# A nanobody against an ApaG domain, mutation by mutation

The starting design is a nanobody that lies against the strands of an ApaG domain-containing protein, making most of its contacts through its CDR2 loop.

Target sequence: MVTKVTKGIKISVETKFEGSIYREHQLFQAFSYTITIENLSKDTIQLLNRFWEIRDALKLPEYVEGEGVIGKKPVIPPQQKHSYSSGCLLSSPIGSMNGYYEMLNFSTGKTFKVSIPNFKLSAPFILN

Starting nanobody: EVQLVESGGGLVQAGGSLRLSCVASGITDPSVFQAWYRQPPGNERDWVATILGDNTDYADSVKGRFTVSRDNAKNTLYLQMNSLEPEDTATYYCWDFSRKIWGQGTLVTVSS

Co-folded model of the target and the binder:
């Protein structure tokens, strides 16, 4: 588990190797990750957008952006948290992810970035 | 104990649409990583579509016609099948990668 705090917003990441998946004619390594967003600030915030950099050991970095997380734009009051799980497929057994969320502060009406700490994705073994 | 139950299969004319459902019972935690597979008569089970959190992916043969989605509140996985072809005739199974369990299957027959 890795953690990082940005402007009173704590991001924690746990990862899991889910196994291999064969899609058409290619083998991928599947990883899930659980993100916990804890609001340690005094202001209510809302997650609006996500931005990811995905590093696969056999490829150039891939960049992903989207609105919300798992179809939601959670509103997180002070001292509350929101958890969700998602995942990615890598073509190699080793990679990493990092990124940030764009958040809205309800007290200021302004948006700000909250960093997602870099986390590694590694498969323990490839078994048939 | 968690069980997966598919439904929504049946007989449909070519060009028609069906929506399959896969409901998980028992443990209520939402699944993150699920897929649809299909087994045509006399053939092996083939991958159709995968959902992994926010990410979806499809076999080339169904891309643009099928849509996988999930309703976490109902703990239900869906497969919307449009523009059905006779080659889509198969028993459709849902698969939970995290729990390593299959559903019992639902038969889809597409007549020409």
């Amino acid at each position: 588990m890795v953690t990082k705090v940005t402007k009173g917003i704590k991001i924690s990441v746990e990862t899991k190797f889910e196994g291999s998946i064969y899609r058409e004619h290619q083998l991928f390594q599947a990883f899930s990750y659980t993100i916990t967003i804890e609001n340690l600030s005094k202001d209510t915030i809302q997650l609006l957008n996500r931005f990811w950099e995905i590093r696969d050991a056999l490829k150039l970095p891939e960049y992903v952006e989207g609105e919300g997380v798992i179809g939601k734009k959670p509103v997180i009051p002070p001292q509350q948290k929101h958890s969700y799980s998602s995942g990615c497929l890598l073509s190699s057994p080793i990679g990493s992810m990092n990124g940030y969320y764009e958040m809205l502060n309800f007290s200021t009406g302004k948006t700000f970035k909250v960093s997602i700490p870099n986390f590694k994705l590694s498969a323990p073994f490839i078994l048939n | 104990e968690v069980q997966l139950v598919e439904s929504g299969g049946g007989l449909v004319q070519a060009g028609g649409s069906l929506r399959l459902s896969c409901v998980a019972s028992g443990i209520t935690d939402p699944s993150v990583f699920q897929a649809w597979y299909r087994q045509p008569p006399g053939n092996e089970r083939d991958w159709v579509a995968t959902i992994l959190g926010d990410n979806t992916d499809y076999a080339d043969s169904v891309k643009g016609r099928f849509t996988v989605s999930r309703d976490n509140a109902k703990n239900t996985l869906y497969l919307q099948m449009n523009s059905l072809e006779p080659e889509d005739t198969a028993t459709y199974y849902c698969w939970d990668f995290s729990r390593k369990i299959w559903g019992q299957g639902t038969l889809v027959t597409v007549s020409s």

Residues are numbered sequentially along each chain, not by an antibody scheme. All structures and binding changes here are computed predictions, not laboratory observations.

In CDR2, Leu52 rests on the target's Gly87, Cys88 and Leu89, while Asp54 and Asp57 form salt bridges with the target's Arg50 and Arg23. In CDR1, Val32 touches the target's Ser86, and Phe33 lies against its Glu18 and Ala30. CDR3 places Phe97 on the target's Ile21. Each trial mutates the nanobody and is compared with the running best, initially this design.

## CDR2 and the target's strands

What happens with Gly53→Val, in CDR2? The result is a large predicted gain, and this becomes the running best. Glycine only grazes the target's Ile70, Ser85 and Ser86, whereas valine sits against both serines, probably filling empty space. The neighbors adjust too: the binder's Val32 trades the target's Ser86 for Glu18, Phe33 and Leu52 add contacts, and Asp54 gives up two hydrogen bonds.

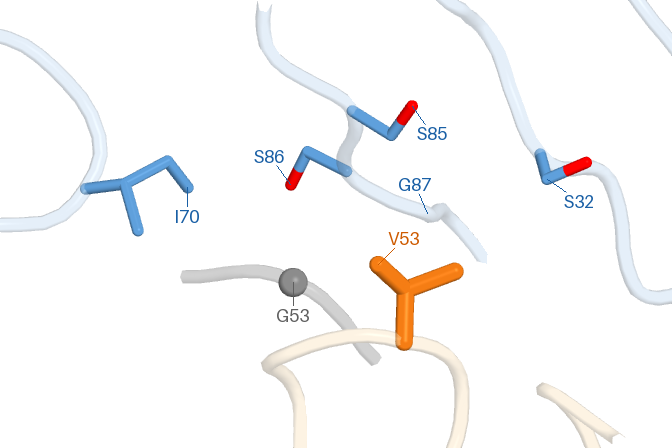
Gly53→Val near the target's Ser85 and Ser86, with the old side chain in gray, the new one in orange and target residues in blue. These views use one predicted model apiece and draw its polar contacts as dashes; the text follows the consensus of the predictions, so the two can differ.

How does Leu52→Trp + Ser98→Asn fare? It brings a large predicted loss, with no reliable placement on the target. The binder's Leu52 had touched the target's Glu18, Ala30 and Gly87 through Leu89, while Ser98 in CDR3 only brushed Glu18. Tryptophan may be too bulky for so enclosed a spot, though the pair cannot be separated.

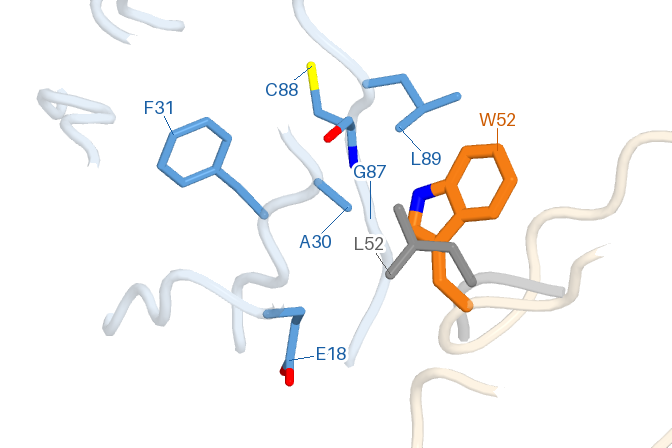
Leu52→Trp among the target's Glu18, Ala30, Gly87, Cys88 and Leu89.

## CDR1 and CDR3 around the target's Glu18

What does Val32→Ile do in CDR1? The predicted loss is large. Both side chains lie against the target's Glu18, so the contacts do not explain why one extra carbon costs so much.

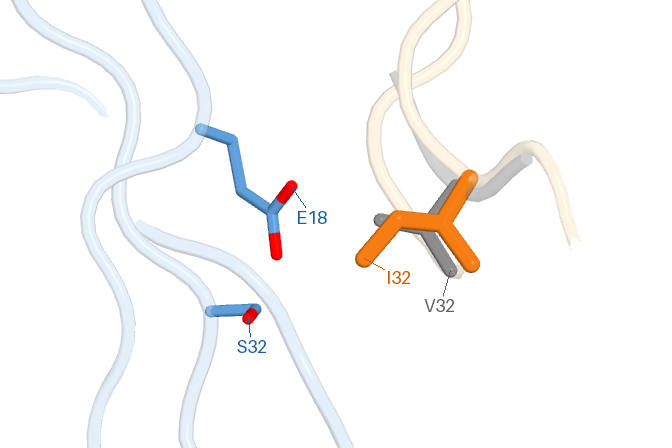
Val32→Ile beside the target's Glu18 and Ser32.

And Phe33→Trp + Phe97→Leu? Together they produce a large predicted loss and leave the binding position uncertain. The binder's Phe33 had covered the target's Glu18, Gly19, Ile21 and Ala30, and Phe97 its Ser20 and Ile21. Flat rings suit the exposed backbone around a glycine, and enlarging one or removing the other could spoil the fit.

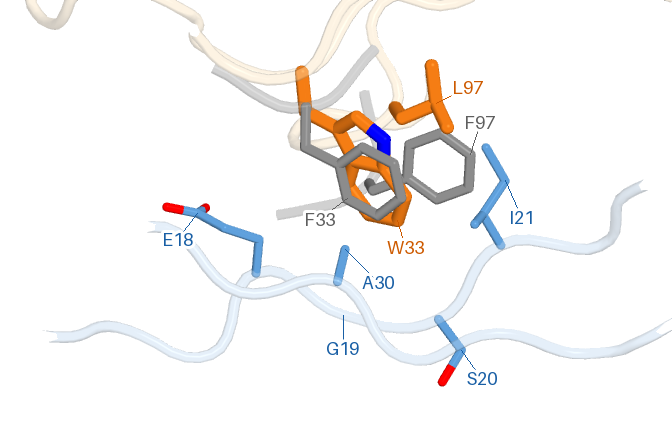
Phe33→Trp + Phe97→Leu near the target's Glu18, Gly19, Ser20, Ile21 and Ala30.

## Polar surfaces at the target's Arg23, Glu24 and Glu18

What comes of Asp57→Tyr, in CDR2? Predicted binding is essentially unchanged, so the running best stays. Tyrosine gives up the salt bridge to the target's Arg23 but lies against that arginine and Leu89. The added packing may offset the lost charge pair.

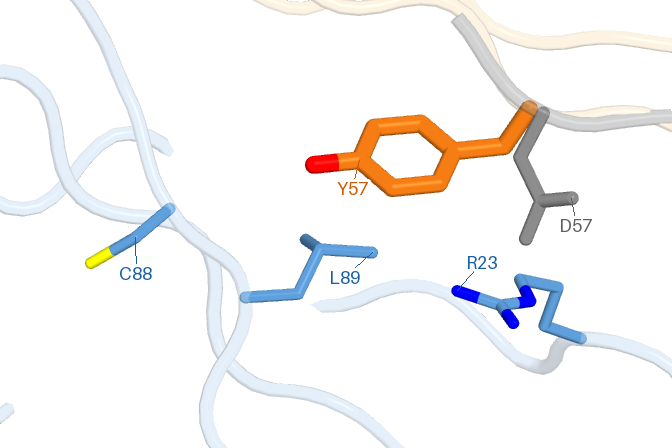
Asp57→Tyr near the target's Arg23 and Leu89.

Back in CDR1, how does Val32→Leu compare? It gives a predicted loss. Leucine branches farther from the backbone than valine yet keeps the same contact with the target's Glu18, which leaves the cause unclear.

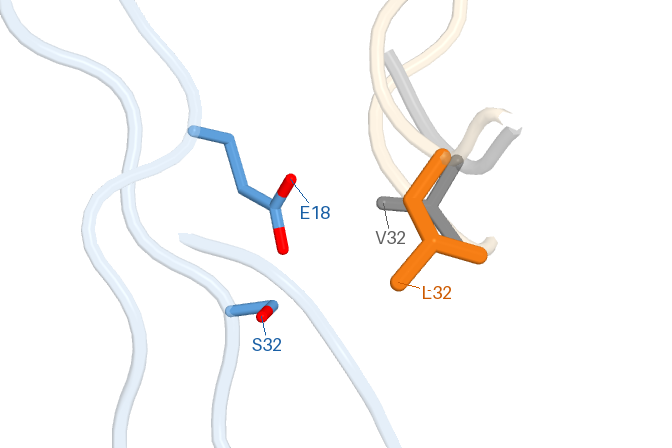
Val32→Leu beside the target's Glu18 and Ser32.

What follows from Ala59→Lys, at the end of CDR2? A predicted gain makes it the new running best. Alanine hardly reaches the target's Glu24, and lysine holds no lasting contact at all. Longer-range attraction to that glutamate is plausible, but no direct interaction accounts for the result.

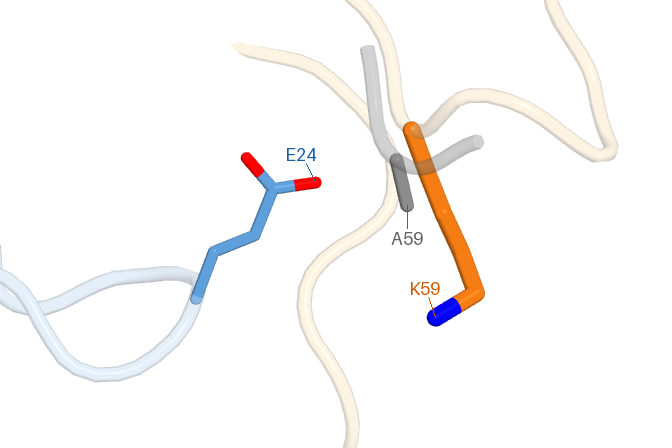
Ala59→Lys near the target's Glu24.

What about Val32→Tyr? Here the outcome is a predicted loss. The ring lies against the target's Glu18, as valine does, without adding a hydrogen bond. With isoleucine and leucine, it suggests that extra hydrophobic bulk is unwelcome beside this charged residue.

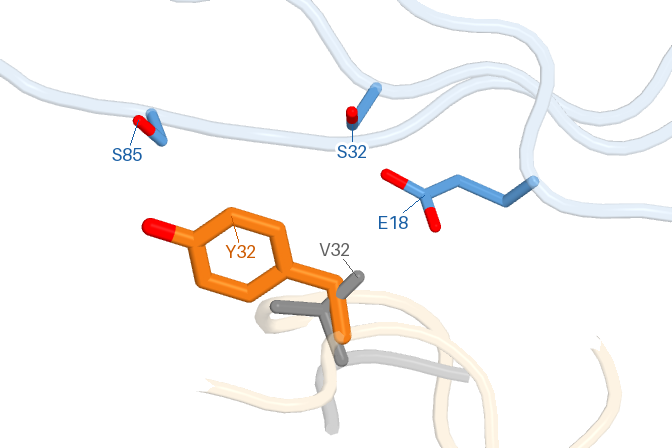
Val32→Tyr near the target's Glu18, Ser32 and Ser85.

How does CDR1 respond to Pro30→Leu + Val32→Asn? The pair yields a predicted gain and is carried forward. Asparagine keeps the packing on the target's Glu18 and adds a hydrogen bond, a natural match between amide and carboxylate, while the binder's Thr50 loses its hold on the target's Ile21. Position 30 has no stable contact either way, but replacing proline can alter a loop, so the credit may be shared.

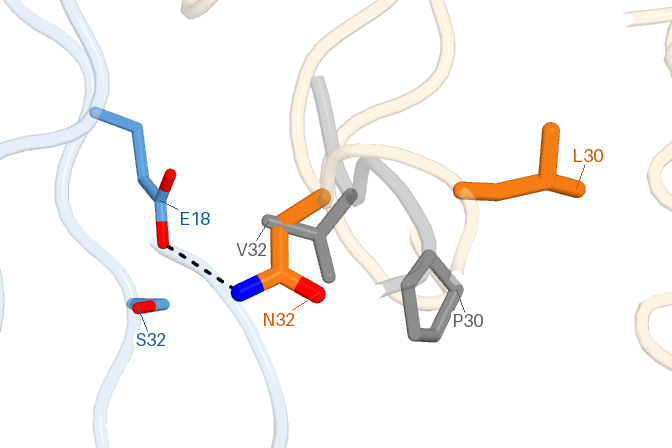
Pro30→Leu + Val32→Asn, shown with the target's Glu18 and Ser32.

## The aromatic patch and neighboring CDR2

What is the effect of Asn32→Arg + Phe33→Tyr + Phe97→Ala? A large predicted loss follows, despite several new polar contacts. Arginine forms a salt bridge with the target's Glu18 and a hydrogen bond with its Ser32, and the binder's Tyr37 and Ser98 hydrogen-bond to the target's backbone. Tyr33 keeps the old ring's contacts, but Ala97 no longer covers the target's Ile21. That missing ring is one suspect among three changes.

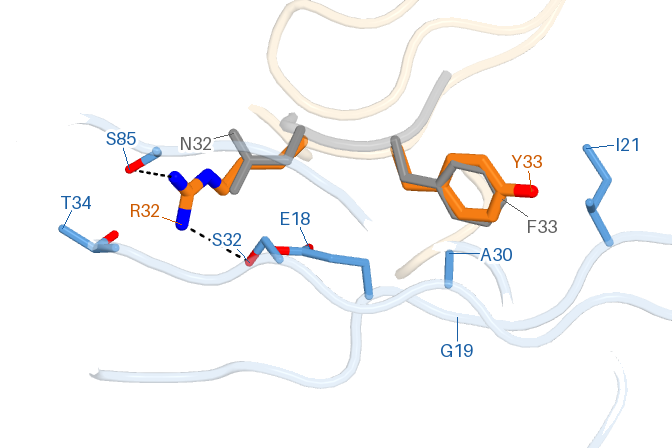
Asn32→Arg + Phe33→Tyr near the target's Glu18, Gly19, Ile21, Ala30 and Ser32.

What does Phe97→Lys do on its own? It causes a large predicted loss. Lysine touches the target's Gly19 instead of Ser20 and Ile21, and small packing additions from the binder's Thr50 and Leu52 do not compensate. A flexible, charged chain is probably a poor substitute for a ring on isoleucine.

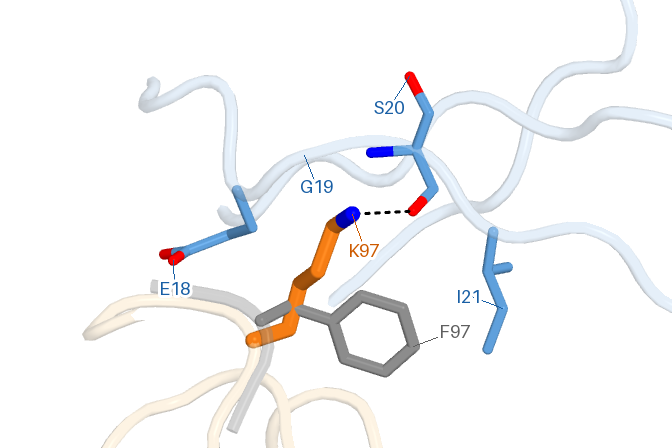
Phe97→Lys near the target's Gly19, Ser20 and Ile21.

In CDR2, what does Val53→Ile change? There is no appreciable predicted gain or loss, and valine stays. Isoleucine keeps the target's Ser85 and Ser86 and also reaches its Ser32, while the binder's Asp57 adds packing on Arg23. Valine seems to fill the useful space already.

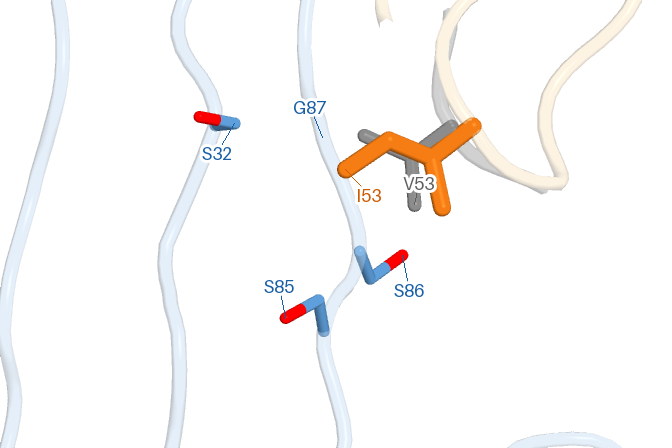
Val53→Ile beside the target's Ser32, Ser85 and Ser86.

One residue over, how does Leu52→Phe turn out? The predicted loss is large, and the nanobody cannot be placed with confidence. Leucine had nestled among the target's Glu18, Ala30, Gly87 and Cys88. This single mutation, read alongside the tryptophan trial, suggests that a rigid ring does not fit there.

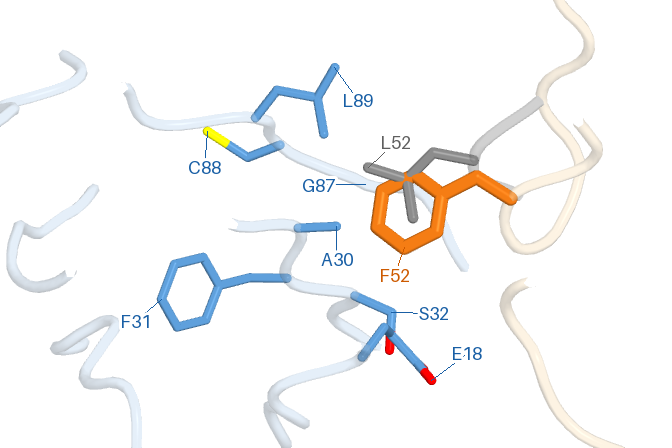
Leu52→Phe among the target's Glu18, Ala30, Gly87 and Cys88.

What happens with Phe33→Ile + Asp54→Gly + Asp57→Leu? The combination gives a large predicted loss and no dependable pose. It removes the ring over the target's Gly19 and Ile21, a hydrogen bond to its Ser86 and the salt bridge to its Arg23. Since tyrosine is tolerated at position 57, the salt bridge alone is an unlikely explanation.

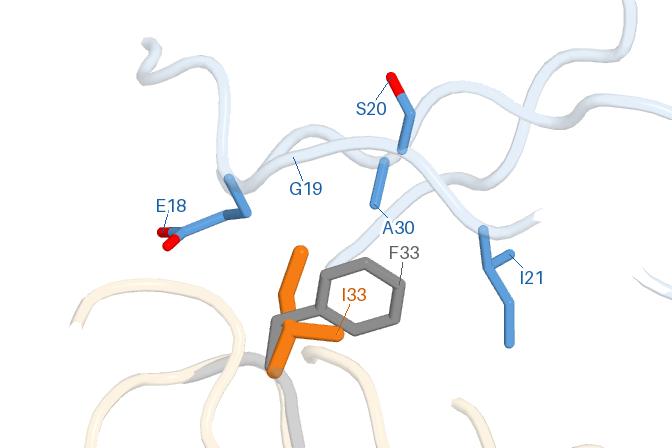
Phe33→Ile, laid onto the earlier design's pose, near the target's Glu18, Gly19, Ile21 and Ala30.

## CDR2's polar side chains

Where does Asp29→Lys + Thr50→Asp + Asp57→Ser lead? It leads to a predicted gain, and all three join the running best. The binder's Thr50 had only skimmed the target's Ile21 and Arg23, whereas aspartate lies against the first and forms a salt bridge with the second. Ser57 replaces its predecessor's salt bridge with a hydrogen bond, giving the arginine two partners. Position 29 in CDR1 makes no sustained contact before or after, and no single mutation can take the credit.

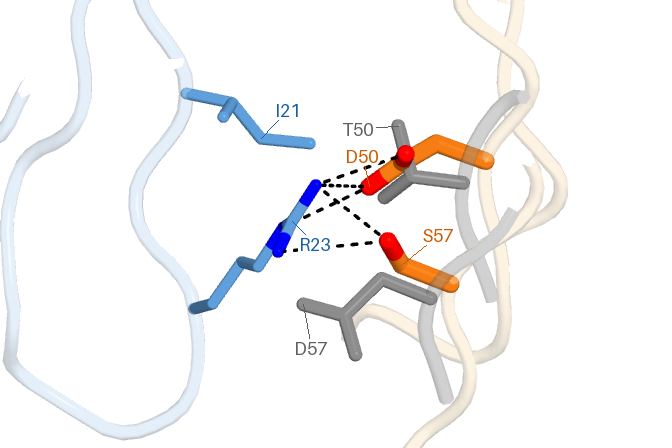
Thr50→Asp + Asp57→Ser beside the target's Ile21 and Arg23.

What does lengthening an acid with Asp54→Glu do? Predicted binding holds about level, so aspartate stays. Glutamate loses the hydrogen bond and packing with the target's Ser86 and only grazes its Ile70, suggesting that those contacts contribute little.

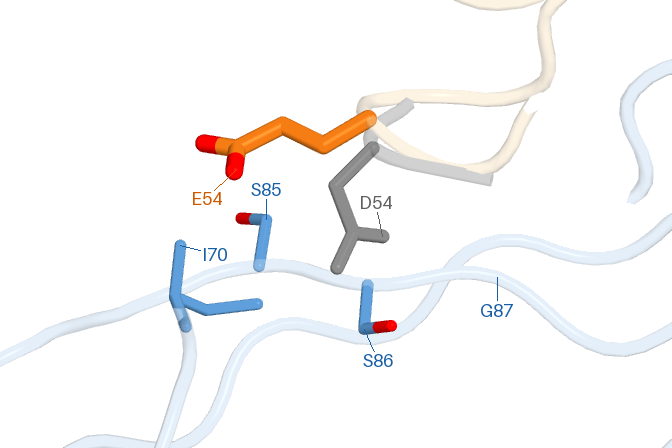
Asp54→Glu near the target's Ile70 and Ser86.

And removing a charge with Asp50→Gln? The prediction scarcely moves, and the running best is kept. Glutamine hydrogen-bonds to the target's Arg23 in place of the salt bridge, while the packing on Ile21 and the binder's Ser57 hydrogen bond disappear. A neutral polar partner appears to serve this arginine about as well as an acid.

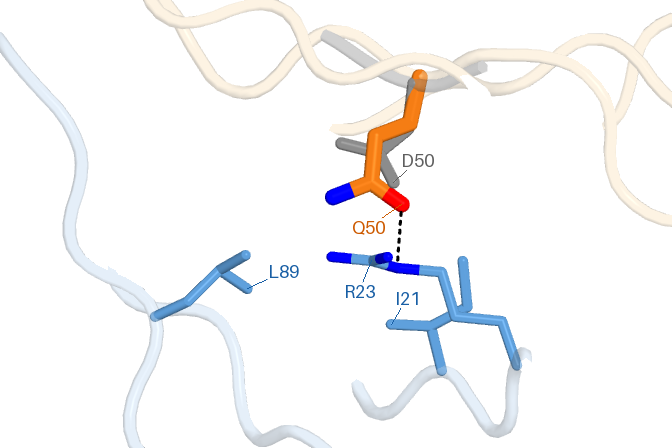
Asp50→Gln near the target's Ile21 and Arg23.

## The whole interface

The best design overall carries Asp29→Lys + Pro30→Leu + Val32→Asn + Thr50→Asp + Gly53→Val + Asp57→Ser + Ala59→Lys. It shows a large predicted gain over the start, with a confidently modelled interface.

Final nanobody: EVQLVESGGGLVQAGGSLRLSCVASGITKLSNFQAWYRQPPGNERDWVADILVDNTSYKDSVKGRFTVSRDNAKNTLYLQMNSLEPEDTATYYCWDFSRKIWGQGTLVTVSS

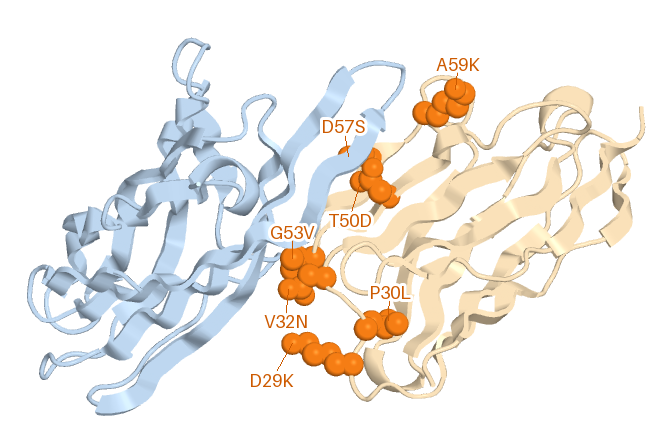
The final complex, with the target in pale blue, the binder in pale orange and side chains that differ from the start as orange spheres.

The predictions favor a closely fitted hydrophobic core. The binder needs leucine at 52 against the target's Ala30 and Gly87 through Leu89, and valine or isoleucine at 53 against its Ser85 and Ser86. Phenylalanines at binder positions 33 and 97 cover the target's Ile21, although position 33 is only ever changed alongside other mutations.

Around that core, the predictions favor polar partners: asparagine at binder position 32 for the target's Glu18, introduced together with Leu30, and aspartate or glutamine at 50 for its Arg23. Binder positions 54 and 57 allow some variety, and lysine is preferred over alanine at 59. The binder's Asp60 remains close to the target's like-charged Glu24, a possible but untested weakness.

The substitutions to avoid, on these predictions, are aromatic rings at binder position 52, hydrophobic side chains larger than valine at 32, and any that take the ring from 97.